The site this target offers is a chemical contradiction. Its helices present greasy side chains (F20, F23, I24, I30, F60) set among a crowd of positive ones (R26, K28, R34, R38, R53, R57, R64). How does one small protein cover the grease and also answer the charge? The target is LYR motif-containing protein 2, from Kickxellaceae.

Target sequence: MHCTLRLATIAATKPPPLSFQQFIQRGKVIAMYRKYMRLTKRIPDKNDKREMRQWIRGDFDRYRSETDAQKIEVLLAQATRQYKEMESGMFSML

The binder is a minibinder of 83 residues, mostly helical and rich in acids.

Starting binder sequence: SEEEREEALRRFREAAEAFDETMEKYLDDDDDDERWRADWARQKKALSEAYKEYARVEIEASDDPEEVERRFRSELEEFLNIA

This is the structural model for those sequences.
Amino acid sequence: MHCTLRLATIAATKPPPLSFQQFIQRGKVIAMYRKYMRLTKRIPDKNDKREMRQWIRGDFDRYRSETDAQKIEVLLAQATRQYKEMESGMFSML
Amino acid sequence: SEEEREEALRRFREAAEAFDETMEKYLDDDDDDERWRADWARQKKALSEAYKEYARVEIEASDDPEEVERRFRSELEEFLNIA
Repeated sequence: MHCTLRLATIAATKPPPLSFQQFIQRGKVIAMYRKYMRLTKRIPDKNDKREMRQWIRGDFDRYRSETDAQKIEVLLAQATRQYKEMESGMFSML
Repeated sequence: SEEEREEALRRFREAAEAFDETMEKYLDDDDDDERWRADWARQKKALSEAYKEYARVEIEASDDPEEVERRFRSELEEFLNIA
């Protein structure tokens, strides 16, 4: 809800380049979330998979509540590094 | 014209709303990756086309069309490169 309201507000009050920058950023957040969800499909145990997905959803909900564009970019950079570490660890488990 | 500019802005806002709905739709349906990718690609294209049309109208109305075009092009490339 807040993310949708945020995008609409900016589109209404700012030049399109600034509004489009926020759409770009939201697209990056959602794409990262889906990338993590695809990664969890490699987890063979159903309970472990569910727990991991709950953790990922919790982090994503925190990202969705953030309104500072620079802070969101920092969080995206952290998520990218964590993805690579998680992917590497899952390969050692498999 | 001002009417053309207002219509292009309206169409862009409609496409943005549809993109927003797509972003929210699949958050709770995380196992349907194939449908997500198809809808995501379709909505990215639709929003990019609406943005291009709005950009065209803004460039034609601008005192500095080369700068406006450069900004729109840069942002559009970044958007289309979202994985």

Every structure here, and every effect on binding, is computed, not measured. At the start, F12, L47, Y51 and F79 of the binder gather around the target's F20, while D28, D30, D31 and D33 face its arginines. Each round tests mutations on the template, the best design so far.

### Round 1: D20→Q + D30→F

Would you expect D20→Q + D30→F to help this binder engage the target? On helix 1, D20 only grazes the target's R26. In the loop after that helix, D30 forms a salt bridge with R53.

No, predicted engagement is about the same, and the template stays. Q20 makes light contacts with P15, L18, F23 and R26. F30 now rests against M37 and R53, and its backbone hydrogen-bonds to R38, but E24 loses its salt bridge with R64. Perhaps the new greasy contact with M37 offsets the lost charge pairing.

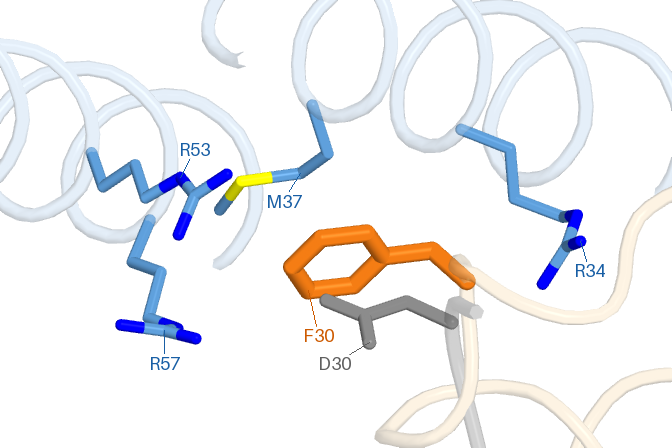
D30→F beside the target's R34, M37, R53 and R57, with the old side chain in gray, the new one in orange and the target's residues in blue. Here and below, any dashes link polar atoms that lie close in one sampled model; the text counts only contacts that most of the models share.

### Round 2: F19→L + L76→P

Does F19→L + L76→P leave binding intact? F19, on helix 1, lightly touches F23, and L76, on helix 3, lightly touches F20.

No, the prediction is worse binding, and the template stays. The model finds no pose it trusts, so there are no new contacts to read. Proline tends to disrupt helices, which may matter at 76, but the round cannot separate the two mutations.

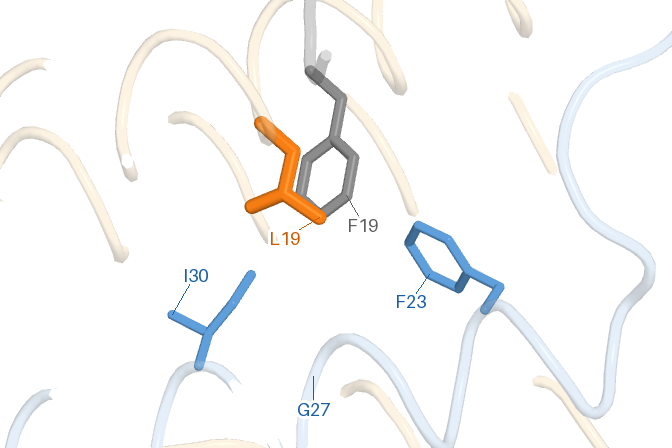
F19→L near the target's F23, G27 and I30.

### Round 3: L27→H + W36→Y

We have to decide which designs to keep, so should the L27→H + W36→Y variant bind the target worse than the template? L27, on helix 1, packs against I30, Y33, F60 and R64, and its backbone hydrogen-bonds to Y33 and R57. W36, on helix 2, covers I30 and R34.

No, it is predicted to bind far better, and it becomes the template. H27 keeps the same packing and the backbone bond to Y33, though not the one to R57. Y36 still covers I30 and R34. The pose shifts, F79 gains F23, and E75 lets go of Q21. These contacts do not explain so large a gain, nor which mutation brings it.

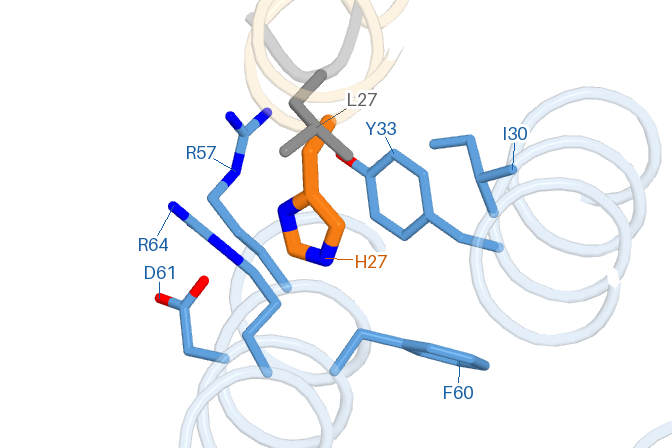
L27→H among the target's I30, Y33, R57, F60, D61 and R64.

### Round 4: D30→Q + D33→Y + E75→Q

Should D30→Q + D33→Y + E75→Q be avoided? D30 now hydrogen-bonds to the target's Y33, touches M37 and forms a salt bridge with R57. D33, at the start of helix 2, pairs with R34 and R38. E75, on helix 3, packs against F20.

Yes, predicted binding drops sharply, and the template stays. No reliable pose emerges. The likely reason is charge: three acids vanish from a binder that faces a very basic surface.

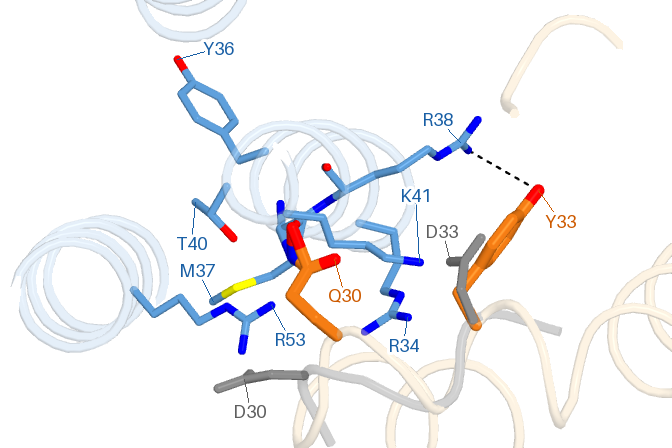
D30→Q and D33→Y near the target's R34, Y36, M37, R38, T40, K41 and R53.

### Round 5: M23→W + E78→W

Would M23→W + E78→W help the binder engage the target? M23, on helix 1, packs against I30. E78, on helix 3, lies along I24 and K28 and forms a salt bridge with K28.

No, it should hinder engagement badly, by the model's reckoning, and the template stays. Again the pose cannot be trusted. Tryptophan is much bulkier than either old residue and, at 78, cannot pair with K28's charge; either could contribute.

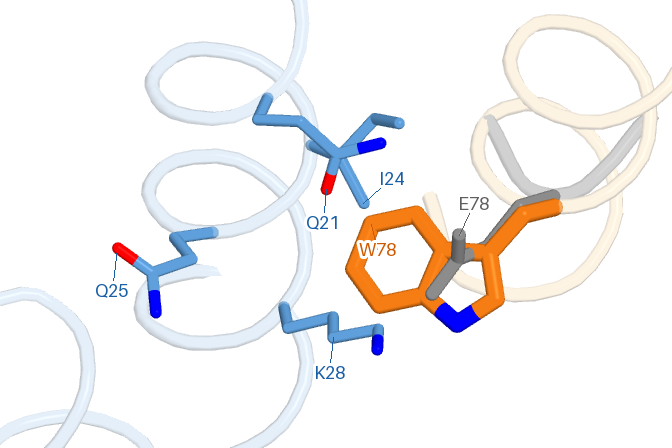
E78→W, laid onto the earlier design's pose, near the target's Q21, I24, Q25 and K28.

### Round 6: M23→R + D33→N + R37→Q

Does M23→R + D33→N + R37→Q leave binding intact? M23 packs against I30, D33 pairs with R34 and R38, and R37, on helix 2, sits close to R38, like charge beside like.

No, binding is predicted to be far worse, and the template stays. There is no dependable pose. M23→R adds a positive charge and D33→N removes a negative one, both probably unwelcome here. Whether R37→Q helps on its own stays hidden.

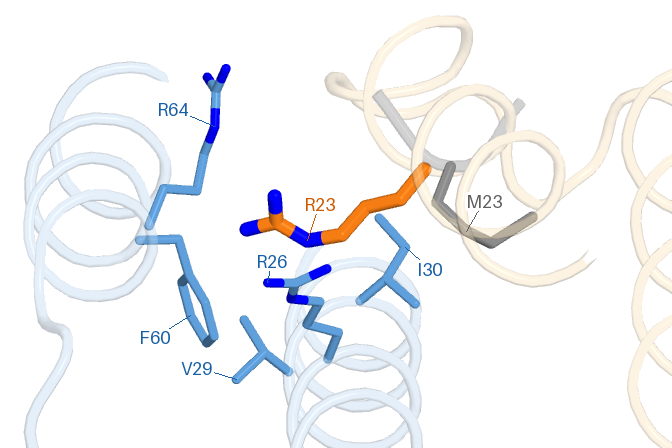
M23→R, laid onto the earlier design's pose, near the target's R26, V29, I30, F60 and R64.

### Round 7: F19→Y + M23→F + E24→W

Should we expect the F19→Y + M23→F + E24→W variant to bind worse than the template? F19 packs against F23, M23 against I30, and E24, also on helix 1, forms a salt bridge with R64.

Yes, far worse, according to the prediction, so the template stays. Yet Y19 keeps F23 and adds hydrogen bonds to the backbone of F23 and G27, and F23 of the binder still meets I30. W24 lies against R64 without the salt bridge, and H27 loses I30 and R64 while gaining R57. D30 picks up R53, and E78 no longer packs on K28. The lost charge pair at 24 is a plausible culprit, not a proven one.

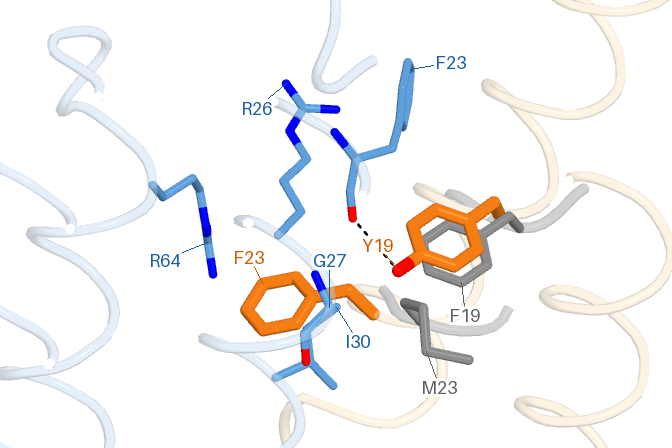
F19→Y and M23→F near the target's F23, R26, G27, I30 and R64.

### Round 8: H27→V + D30→P

Is H27→V + D30→P to be avoided? H27 packs against I30, Y33, F60 and R64, with a backbone hydrogen bond to Y33. D30 bonds to Y33, touches M37 and pairs with R57.

Yes, predicted binding drops, and the template stays. The pose shifts. V27 keeps the backbone bond and meets Y33, R57 and F60, but leaves I30 and R64. P30 keeps M37 and gains a backbone hydrogen bond to R34, as does D32. Proline cannot replace the aspartate's charge, and valine is smaller than histidine and not polar; either loss could matter.

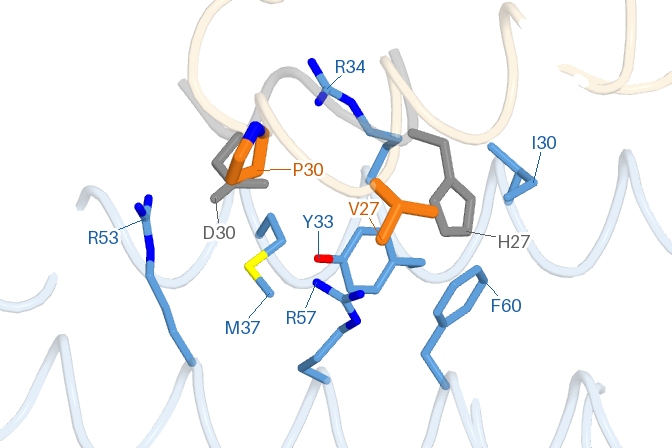
H27→V and D30→P near the target's I30, Y33, R34, M37, R53, R57 and F60.

### Round 9: Y26→N + H27→V

Would Y26→N + H27→V improve engagement? Y26, on helix 1, makes a backbone hydrogen bond to R34. H27 has the same contacts as in the previous round.

No, engagement is predicted to suffer greatly, and the template stays. N26 only brushes R34. V27 still packs against I30, Y33 and F60, but loses R64 and the backbone bond to Y33. Asparagine is smaller than tyrosine and has no aromatic ring, which may leave this spot poorly filled.

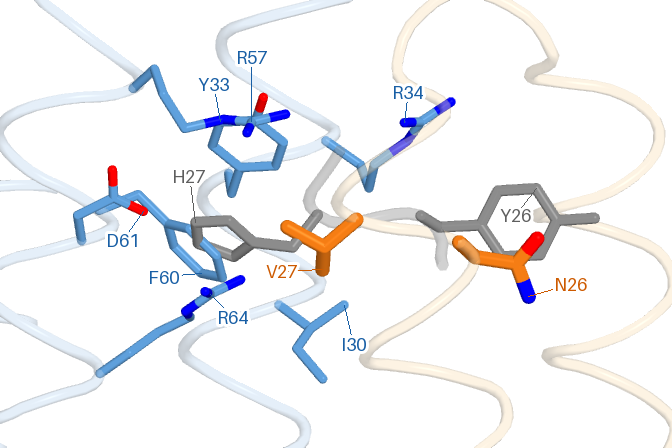
H27→V and Y26→N near the target's I30, Y33, R34, R57, F60, D61 and R64.

### Round 10: F19→V + D29→M

Does binding survive F19→V + D29→M? F19 packs against F23, and D29, in the loop, offers a backbone hydrogen bond to R34.

No, the model expects it to be severely impaired, and the template stays. No pose is secure enough to interpret. Valine is smaller than phenylalanine, and methionine brings no negative charge to R34's neighborhood, so both changes are suspects.

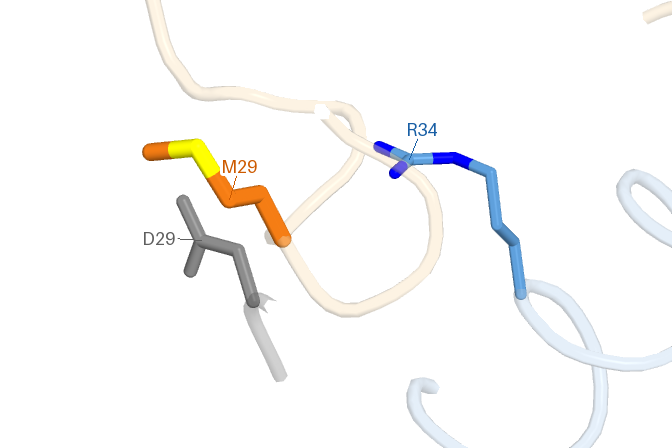
D29→M beside the target's R34.

### Round 11: A16→G + E17→H

Should the A16→G + E17→H variant bind worse than the template? A16, on helix 1, packs against F23. Its neighbor E17 has no steady contact with the target.

No, it is predicted to bind better, and it becomes the template. The contacts hardly say why: G16 only skims F23, H17 finds no lasting partner, and the one gain is a backbone hydrogen bond from D30 to R34.

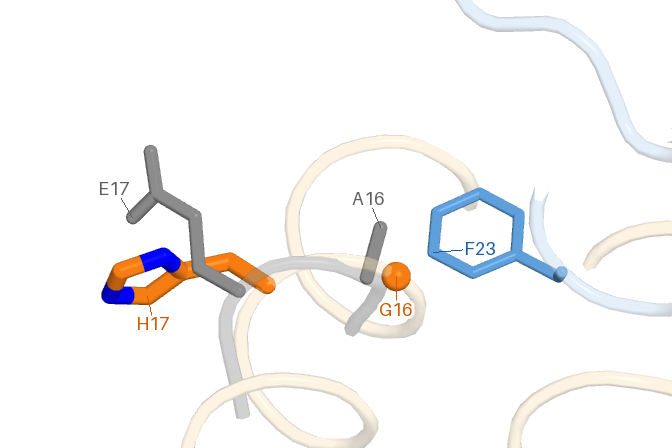
A16→G and E17→H near the target's F23.

### Round 12: H27→L + Y51→F + A83→L

Should H27→L + Y51→F + A83→L be avoided? H27 now packs against I30 and R64 and keeps its backbone bond to Y33. Y51, on helix 2, packs against F20, and A83, at the chain's end, grazes A31.

Yes, predicted binding falls steeply, and the template stays. L27 keeps the backbone bond and touches Y33 and R64, but not I30. F51 still covers F20, and L83 still only grazes A31. Around them, M23 gains I30, while the contacts of D28, D29 and D30 with Y33, R34 and R57 are reshuffled. Leucine lacks histidine's polarity, which may count beside R64.

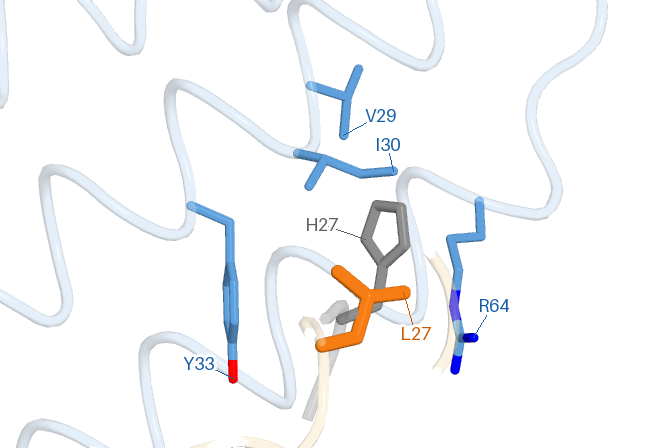
H27→L near the target's V29, I30, Y33 and R64.

### Round 13: F19→I + Y26→D

Would F19→I + Y26→D help? F19 packs against F23, and Y26 against I30 and R34.

No, it should hinder engagement strongly, the model predicts, and the template stays. The pose is too uncertain to read. Aspartate could suit R34's charge, but it is small and charged where tyrosine had covered greasy I30.

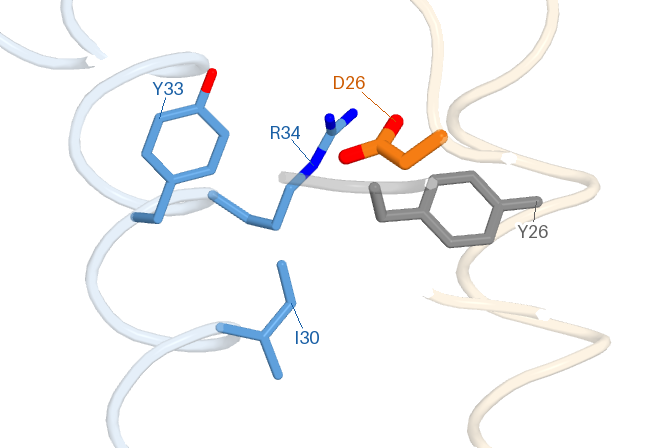
Y26→D, laid onto the earlier design's pose, near the target's I30, Y33 and R34.

### Round 14: R13→H + Y26→E + D33→G

Does R13→H + Y26→E + D33→G leave binding intact? R13, on helix 1, has no steady contact. Y26 covers I30 and R34, and D33 pairs with R34 and R38.

No, binding is predicted to be far weaker, and the template stays. H13 does reach P17, but E26 merely grazes R57 and G33 merely grazes K41. E24 loses R64, and H27 loses both I30 and R64. Glycine has no side chain with which to answer the arginines, a likely part of the cost.

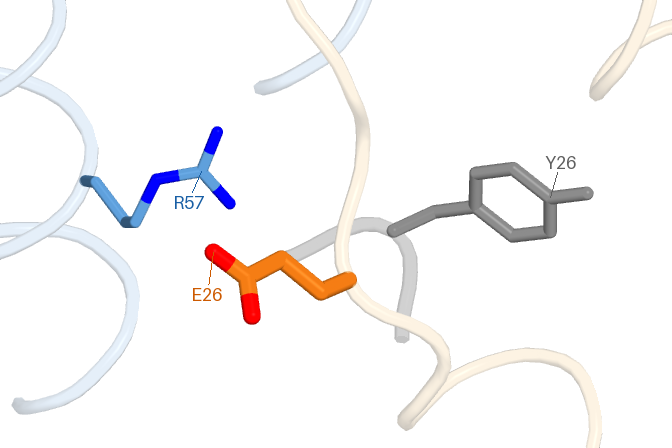
Y26→E near the target's R57, with the old binder laid onto the new pose.

### Round 15: R13→Q + D20→L + D30→P

Should the R13→Q + D20→L + D30→P variant bind worse than the template? R13 still touches nothing steadily, D20 now pairs with R26, and D30 gives a backbone hydrogen bond to R34.

No, better, on the model's prediction, and it becomes the template. Q13 packs against P17 and hydrogen-bonds to the backbone of L18. L20 covers F23 and R26, and P30 keeps its backbone bond and adds M37. H17 now reaches L18, F23 and the backbone of P16. Some contacts go: F19 with F23, H27 with I30, D28 with Y33. Greasy L20 against F23 probably suits the site, though the credit cannot be divided.

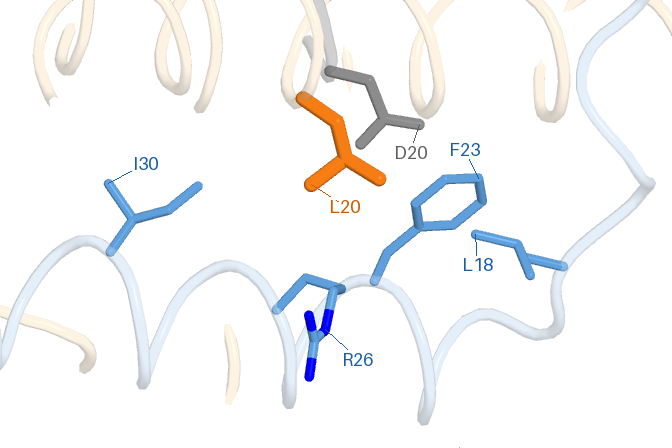
D20→L near the target's L18, F23, R26 and I30.

### Round 16: D32→L + L76→V + F79→E

Should D32→L + L76→V + F79→E be avoided? D32, in the loop, makes a backbone hydrogen bond to R34. L76 packs against F20, and F79 against F20 and I24.

Yes, predicted binding drops heavily, and the template stays. L32 and V76 barely keep their old partners, while E79 still lies against F20 and I24. The pose shifts: H17 loses P16 and L18, and H27 loses its backbone bond to Y33, though Q13 gains F23 and M23 gains G27 and A31. A charged glutamate against two greasy residues is a likely problem.

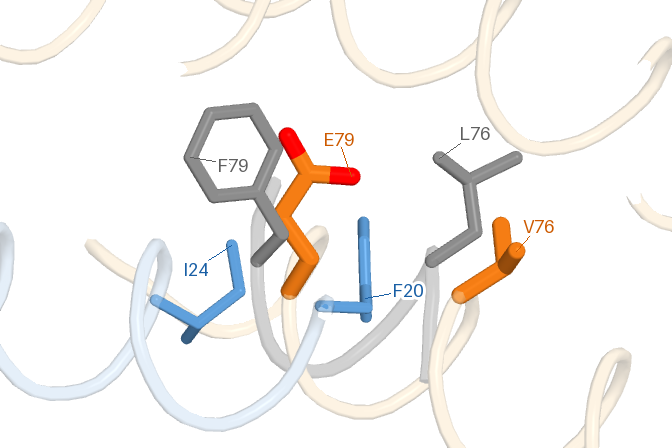
F79→E and L76→V near the target's F20 and I24.

### What this target wants from a binder

The best design is therefore the template from round 15, predicted to bind far better than the start. It carries R13→Q, A16→G, E17→H, D20→L, L27→H, D30→P and W36→Y.

Final binder sequence: SEEEREEALRRFQEAGHAFLETMEKYHDDPDDDERYRADWARQKKALSEAYKEYARVEIEASDDPEEVERRFRSELEEFLNIA

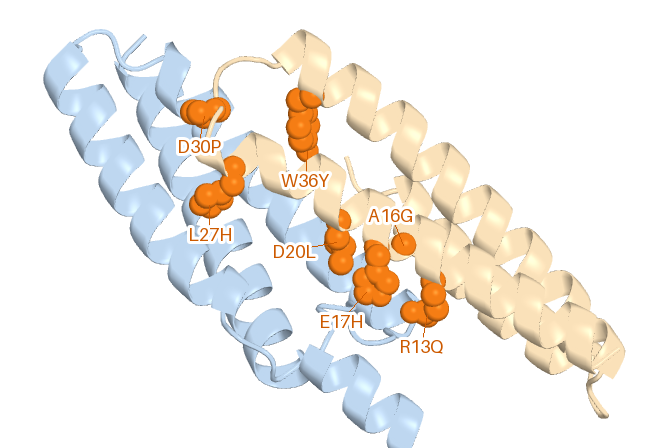
The whole final complex, target in pale blue and binder in pale orange, with the side chains that differ from the start as orange spheres.

What do the predictions favor? First, grease on grease: F12, L47, Y51, L76 and F79 surround the target's F20, and L20 covers F23. Keep these positions hydrophobic or aromatic, and avoid a charge at 79 or a proline at 76.

Second, acids where the target is basic: D33 for R34 and K41, E24 for R64, D31 for R53, E78 for K28. Every replacement of D33 (Y, N, G) came in a losing round. Position 30 is more forgiving, since proline there appears in both a losing and a winning combination.

Third, some helix 1 positions look demanding. Y26 lost as N, D and E, F19 as L, Y, V and I, and M23 as W, R and F. H27, which in the final model bonds to D61 and R64, lost each time it became V or L. Keep a tyrosine, a phenylalanine, a methionine and a histidine there.

Last, polar Q13 and H17 suit the loop at P15 to L18. All these mutations were tried in company, so each lesson is a strong hint at most, and none has been tested at the bench.